User: The target is Hha, the hemolysin expression-modulating protein of Escherichia coli O157:H7: MSEKPLTKTDYLMRLRRCQTIDTLERVIEKNKYELSDNELAVFYSAADHRLAELTMNKLYDKIPSSVWKFIR
The starting nanobody is: EVQLVESGGGLVQPGGSLTLSCAASGFSISGATVAWYRQAPGKKRELVAGVLIFGTTNYMDSVKGRFTISRDNAKNSVYLQMNSLRAEDTAVYYCAALELLGYRGFESYWGQGTLVTVSS

Backbone model:
Amino acid sequence: MSEKPLTKTDYLMRLRRCQTIDTLERVIEKNKYELSDNELAVFYSAADHRLAELTMNKLYDKIPSSVWKFIR
Amino acid sequence: EVQLVESGGGLVQPGGSLTLSCAASGFSISGATVAWYRQAPGKKRELVAGVLIFGTTNYMDSVKGRFTISRDNAKNSVYLQMNSLRAEDTAVYYCAALELLGYRGFESYWGQGTLVTVSS
């Protein structure tokens, strides 16, 4: 029986339950052993997105270009 | 001591290819967002390509389809494969990293740059 694959947005909405980077890291570690390679690629895209949100303390529809600012 | 050391620059003909390497020491690249910047003479430094901690990539429009950024956490390194090079790609290329230090902050590091010259 096939189910619709979870999208990046589906994973992101789950990951938005994490309110700290420490909690996010624990959830990522658990999921990386439970997901297939294809699912994990989509999940990691959401993980990068949520990590950016927690780092910048703001929700985004798209990862902002500010995550690439490496200002001295 | 933290260092980023770029290598792989050189002289190449238009249409050619180069692979740039960025080797990190003094910290683990696995906990860092890494990007390549370039600066041509008389121009502002611009983002070329970047890769986030879990592999999300970003490219400037003019290099999409020609350049590929990749990370190799086991070698503590990041690479920029540059194909179909054009004269306008001539610049000093810099590797930069943003290391996340847990919930309290981050540190940024820059390499010294490697020169890429695309000329007939």
How does it sit?

Model: Its CDR2 gathers around Hha D48, hydrogen bonding through the backbone of residues 53 to 56 and the T56 side chain. Binder T33, A35, Y37, L47 and L98 cover Hha W68 and F70, while CDR3 residue L100 meets Hha L51 and T55. Numbering is sequential along each chain. All structures, and all verdicts on whether binding rises, falls or holds, are computed rather than measured.

User: In CDR2, L52 touches Hha D48 and W68, and F54 lies against Hha I28, Y44, A47 and D48. In CDR3, Y103 grazes Hha D22 and R104 has no regular partner. Is L52M, F54Y, Y103D and R104S a combination expected to increase affinity?

Model: Yes, an increase is expected, making this variant the incumbent, the design that further mutations build on. M52 adds Hha I63, Y54 keeps the same neighbours, and D103 hydrogen bonds to the Hha I21 backbone despite the nearby negative charge of Hha D22. No mutation can be credited individually.

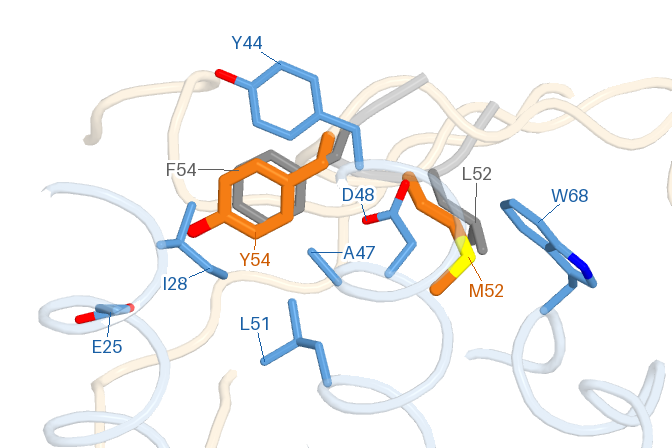
F54Y and L52M, with old side chains gray and new ones orange, near Hha I28, Y44, D48 and W68 in blue. Each close-up shows one of several predicted models, with close polar atoms joined by dashes; a bond that most other predictions lack is treated as absent in the text.

User: Binder A35 rests on Hha F70, which binder A97 only brushes. Does A35L with A97M tend to improve or spoil predicted binding?

Model: It tends to spoil it. L35 meets Hha W68 and I71 instead, M97 skims I71, and framework Y37 loses its hydrogen bond to the Hha W68 backbone. The added bulk may displace this end of the target.

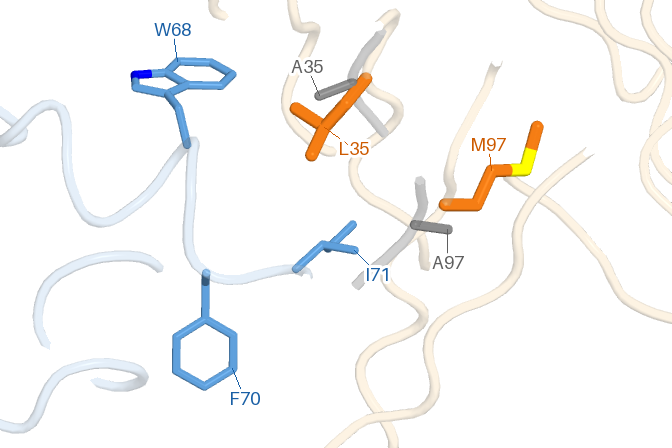
A35L and A97M beside Hha W68, F70 and I71.

User: The binder's G55 backbone bonds to Hha D48, and its N58 touches Hha W68. Can a variant with G55R and N58A out-bind the incumbent?

Model: No, it is predicted to fall short. R55 keeps the bond and reaches Hha A41 and Y44, and A58 still touches W68, but binder I53 loses its backbone bond to D48. Replacing flexible glycine may strain the loop, though N58A could also contribute.

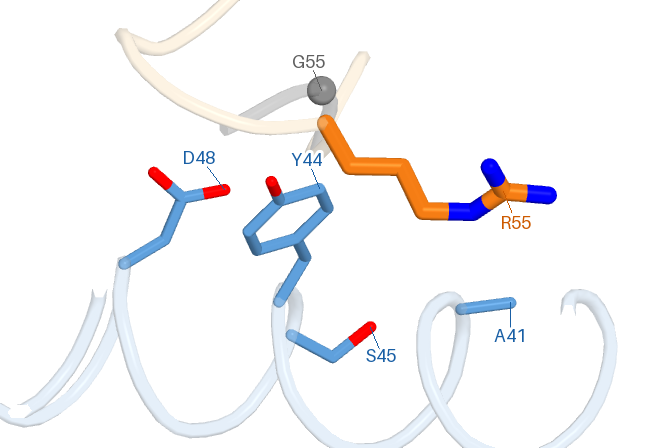
G55R among Hha A41, Y44, S45 and D48.

User: Binder M52 contacts Hha D48, I63 and W68, and D103 engages Hha I21 and D22. Do M52L and D103Y render the binder less effective?

Model: No, it is predicted to be about equally effective, so the incumbent stays. L52 gives up Hha I63 and Y103 finds no lasting contact. Since both restore starting residues, the earlier gain probably owes more to F54Y or R104S.

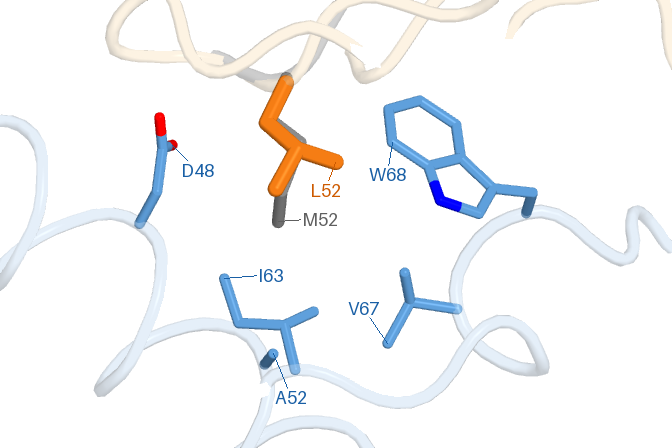
M52L near Hha D48, I63 and W68.

User: Binder I53, Y54 and T56 all bond to Hha D48, while I53 and L100 touch Hha L51. If we make I53M, Y54I, T56F and L100E, do we lose affinity?

Model: Yes, predicted affinity falls sharply. No reliable binding arrangement emerges, so contacts cannot explain it. Plausibly, losing the ring at 54 and hydroxyl at 56 while placing a charge beside Hha L51 disrupts too much.

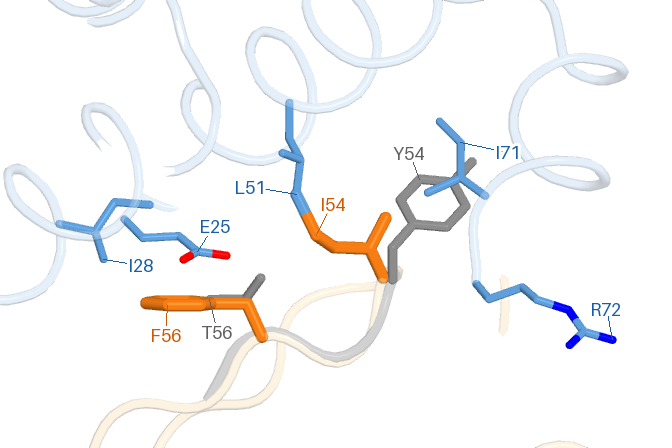
Y54I and T56F, with the old binder overlaid on the new pose, near Hha E25, I28, L51, I71 and R72.

User: Binder N58 touches Hha W68, L98 covers Hha F70, S108 bonds to the Hha I71 backbone, and E107 has no regular partner. Are N58Y, L98D, E107T and S108T expected to increase affinity?

Model: No; a large decrease is expected. The binder shifts, with D98 forming a salt bridge to Hha R72 and Y58 touching both W68 and R72, while neither threonine holds a contact. The salt bridge probably cannot repay the lost hydrophobic packing on F70.

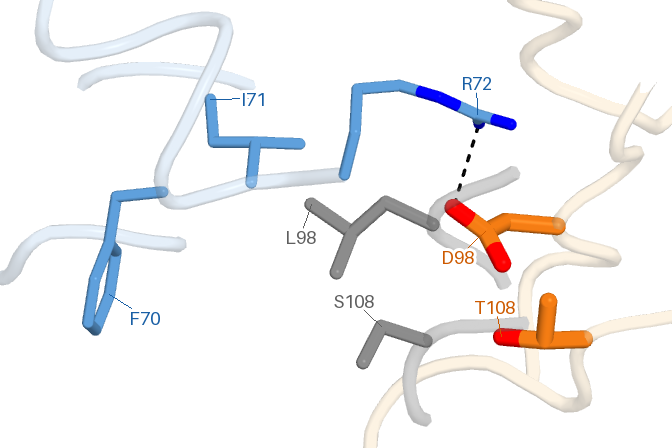
L98D and S108T beside Hha F70, I71 and R72.

User: Binder A35 sits against Hha F70, and binder V51 grazes Hha W68. Does A35F with V51M tend to help or harm binding?

Model: It is predicted to harm it badly. The binder cannot be placed with confidence, leaving no contacts to interpret. As with leucine, crowding at position 35 is a reasonable guess, although neither mutation comes alone.

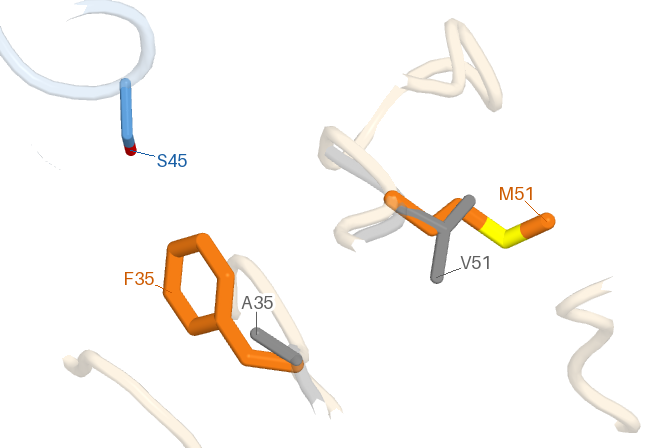
A35F and V51M near Hha S45, with the old binder overlaid on the new pose.

User: Binder I53, N58 and F106 touch Hha L51, W68 and T55 respectively, and S108 bonds to the Hha I71 backbone. Can I53R, N58Y, F106Y and S108T together beat the incumbent?

Model: No, the prediction is roughly a tie, and the incumbent stays. R53 keeps the old contacts and adds a salt bridge to Hha E25. Y58 remains on W68 and T108 meets Hha F70, but Y106 disengages. Gains and losses may cancel.

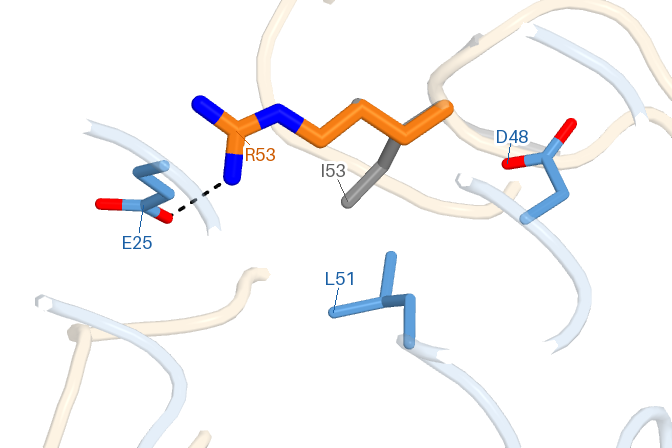
I53R with Hha E25, D48 and L51.

User: Binder V34 brushes Hha W68, Y54 nestles by Hha I28 and Y44, L98 covers Hha F70, and S108 bonds to Hha I71. Do V34M, Y54D, L98D and S108D make the binder less effective?

Model: Yes, far less effective in the prediction, with no trustworthy pose to inspect. Aspartates at 54 and 98 would put charge against hydrophobic surfaces, and D54 might also repel Hha D48.

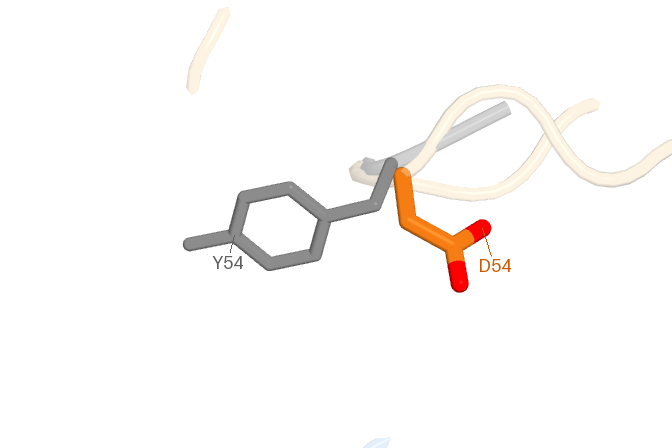
Y54D, with the old binder overlaid on the new pose and no Hha residue close enough to draw.

User: Binder I53 contacts Hha D48 and L51, and S108 bonds to the Hha I71 backbone. If we make I53N and S108V, do we lose affinity?

Model: Yes, modelled affinity falls. N53 retains both contacts, but the binder shifts: V108 merely grazes Hha P64 and V67, and binder A35 and Y37 leave Hha F70. Valine lacks serine's hydroxyl, which may help position the target's tail.

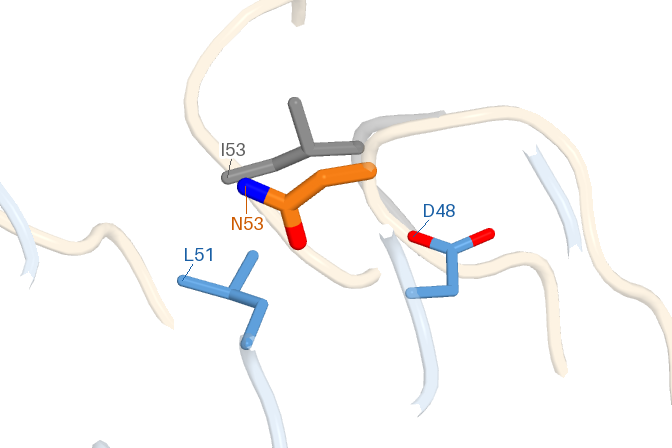
I53N beside Hha D48 and L51.

User: Binder M52 touches Hha D48, I63 and W68, and L100 rests on Hha L51. Are M52L and L100I expected to raise affinity?

Model: Yes, a rise is expected, and this becomes the incumbent. L52 drops I63, while I100 spans Hha I21 and L51 and binder D103 gains contacts with Hha I21 and D22. Isoleucine's branching may suit this hydrophobic patch, though its effect is not isolated.

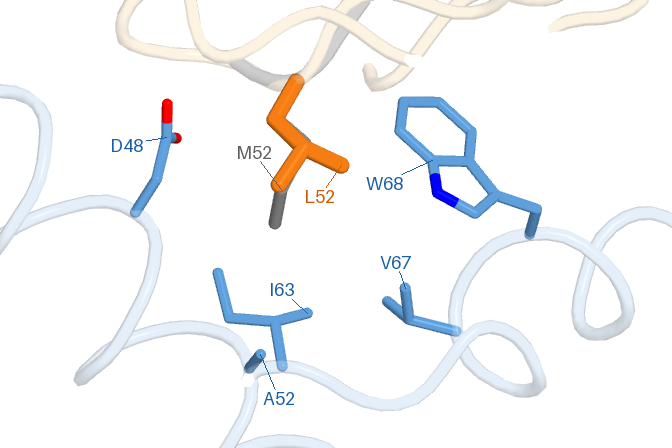
M52L among Hha D48, I63, V67 and W68.

User: Binder L52 now lies against Hha D48 and W68, and S108 skims Hha I71 and R72. Does L52Y with S108D tend to improve or spoil predicted binding?

Model: It tends to spoil it. Y52 adds Hha I63 and a hydrogen bond to the Hha P64 backbone, and D108 meets I71, but binder L98 loses Hha F70. The new contacts may come at the expense of more useful packing.

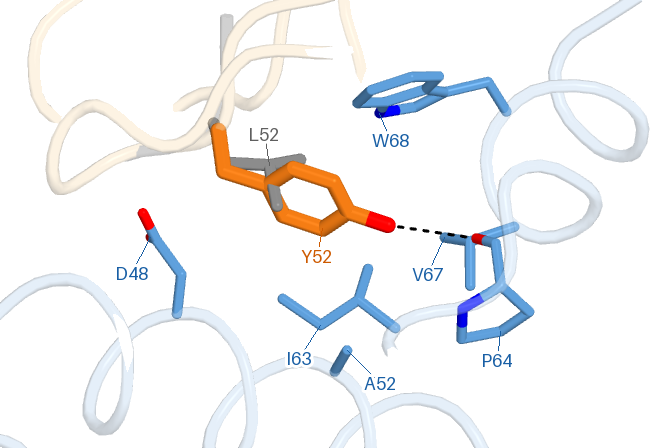
L52Y near Hha D48, I63, P64 and W68.

User: Binder N58 touches Hha W68, while E107 has no persistent contact. Can a variant with N58Y and E107V out-bind the incumbent?

Model: Yes, it is predicted to, and it takes over as incumbent. Y58 still meets W68 and V107 remains unengaged, so the contacts do not explain the gain. A ring may fit tryptophan better, or removing a negative charge may help. N58Y also appears in a tie and a large loss, so the accompanying mutations matter.

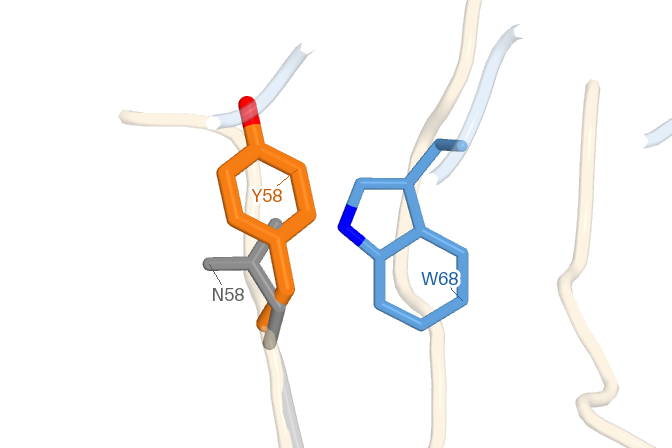
N58Y beside Hha W68.

User: Binder F106 now touches Hha T55 and F70, and S108 bonds to the Hha R72 backbone. Do F106N and S108D render the binder less effective?

Model: Yes, it is predicted to be less effective. N106 only brushes T55, D108 moves to Hha F70 and I71, and binder I100 loses Hha I21. A small polar residue probably covers this surface poorly, and aspartate at 108 may carry its own cost.

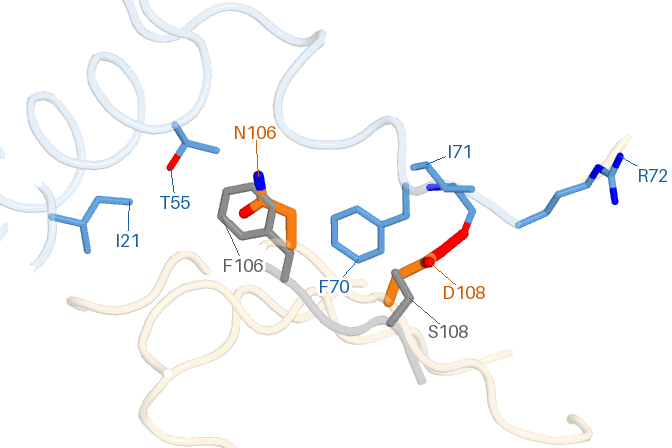
S108D and F106N near Hha T55, F70, I71 and R72.

User: In the incumbent, L52 contacts Hha D48, I63 and W68, and S108 holds Hha R72. If we make L52M and S108T, do we lose affinity?

Model: Probably, though the predicted fall is uncertain. M52 loses I63, T108 bonds to the Hha F70 backbone instead, and binder L98 leaves Hha I71. The target's tail may settle less favorably.

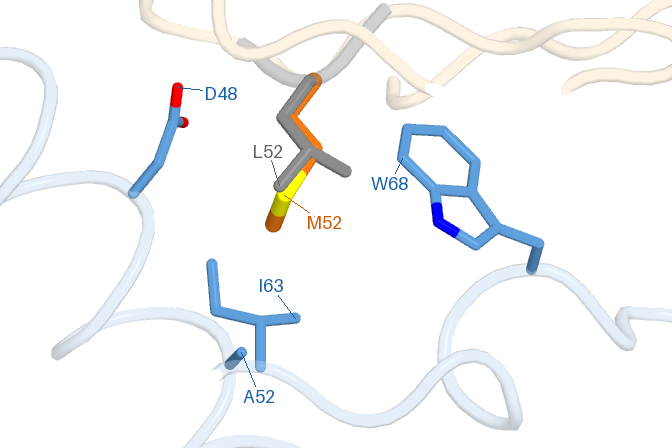
L52M beside Hha D48, I63 and W68.

User: Binder I53 contacts Hha D48 and L51, D103 bonds to the backbone of Hha I21 and D22, S104 is unengaged, and F106 touches Hha T55 and F70. Are I53M, D103Y, S104G and F106Y expected to increase affinity?

Model: No; a large decrease is expected. M53 keeps its partners and G104 grazes I21, but Y103 detaches, Y106 loses F70, and binder I100 leaves L51. Both tyrosine mutations appear in earlier ties, so CDR3 may now depend more on these contacts, or glycine may loosen the loop.

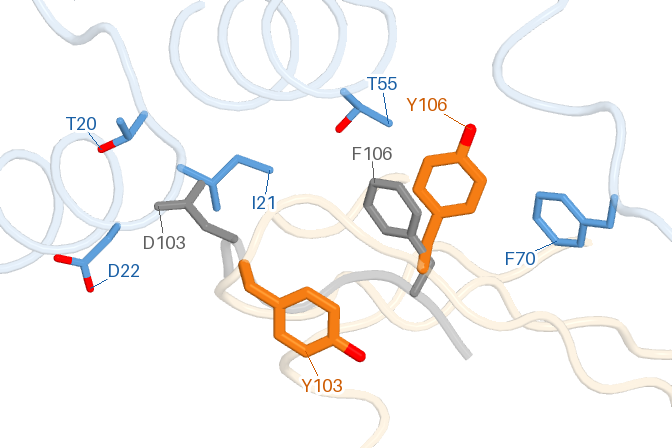
D103Y and F106Y near Hha I21, D22, T55 and F70.

User: Which design is best overall?

Model: The one carrying F54Y, N58Y, L100I, Y103D, R104S and E107V, which has a confidently modelled interface and is predicted to bind far better than the start: EVQLVESGGGLVQPGGSLTLSCAASGFSISGATVAWYRQAPGKKRELVAGVLIYGTTYYMDSVKGRFTISRDNAKNSVYLQMNSLRAEDTAVYYCAALEILGDSGFVSYWGQGTLVTVSS

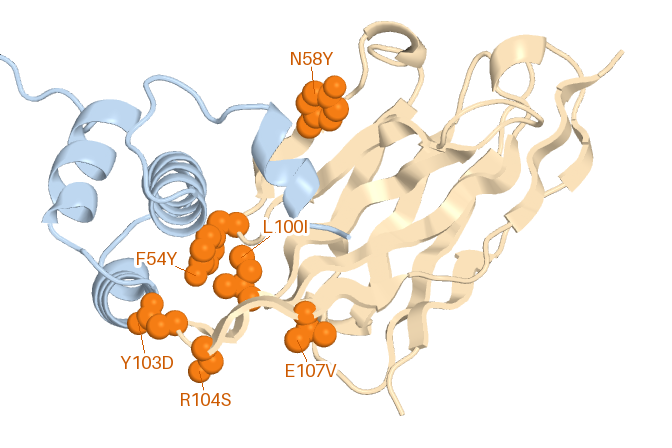
The final complex, with Hha pale blue, the binder pale orange and side chains that differ from the start as orange spheres.

User: What does Hha want from a binder?

Model: The predictions favor a CDR2 backbone wrapped around Hha D48, with G55 and T56 retained and an aromatic residue at 54 against Hha I28 and Y44. Around Hha W68 to R72, they favor a small A35, hydrogen bonding from Y37 and S108, and hydrophobic or aromatic side chains in L52, Y58, L98, F106 and W110. Binder I100 suits Hha I21 and L51, and D103 can bond to the target's backbone nearby.

Because the mutations come in groups, each preference is an inference. The predictions argue against bulk at binder position 35, acidic residues at 54, 98, 100 or 108, and trading established hydrophobic packing for a new polar contact.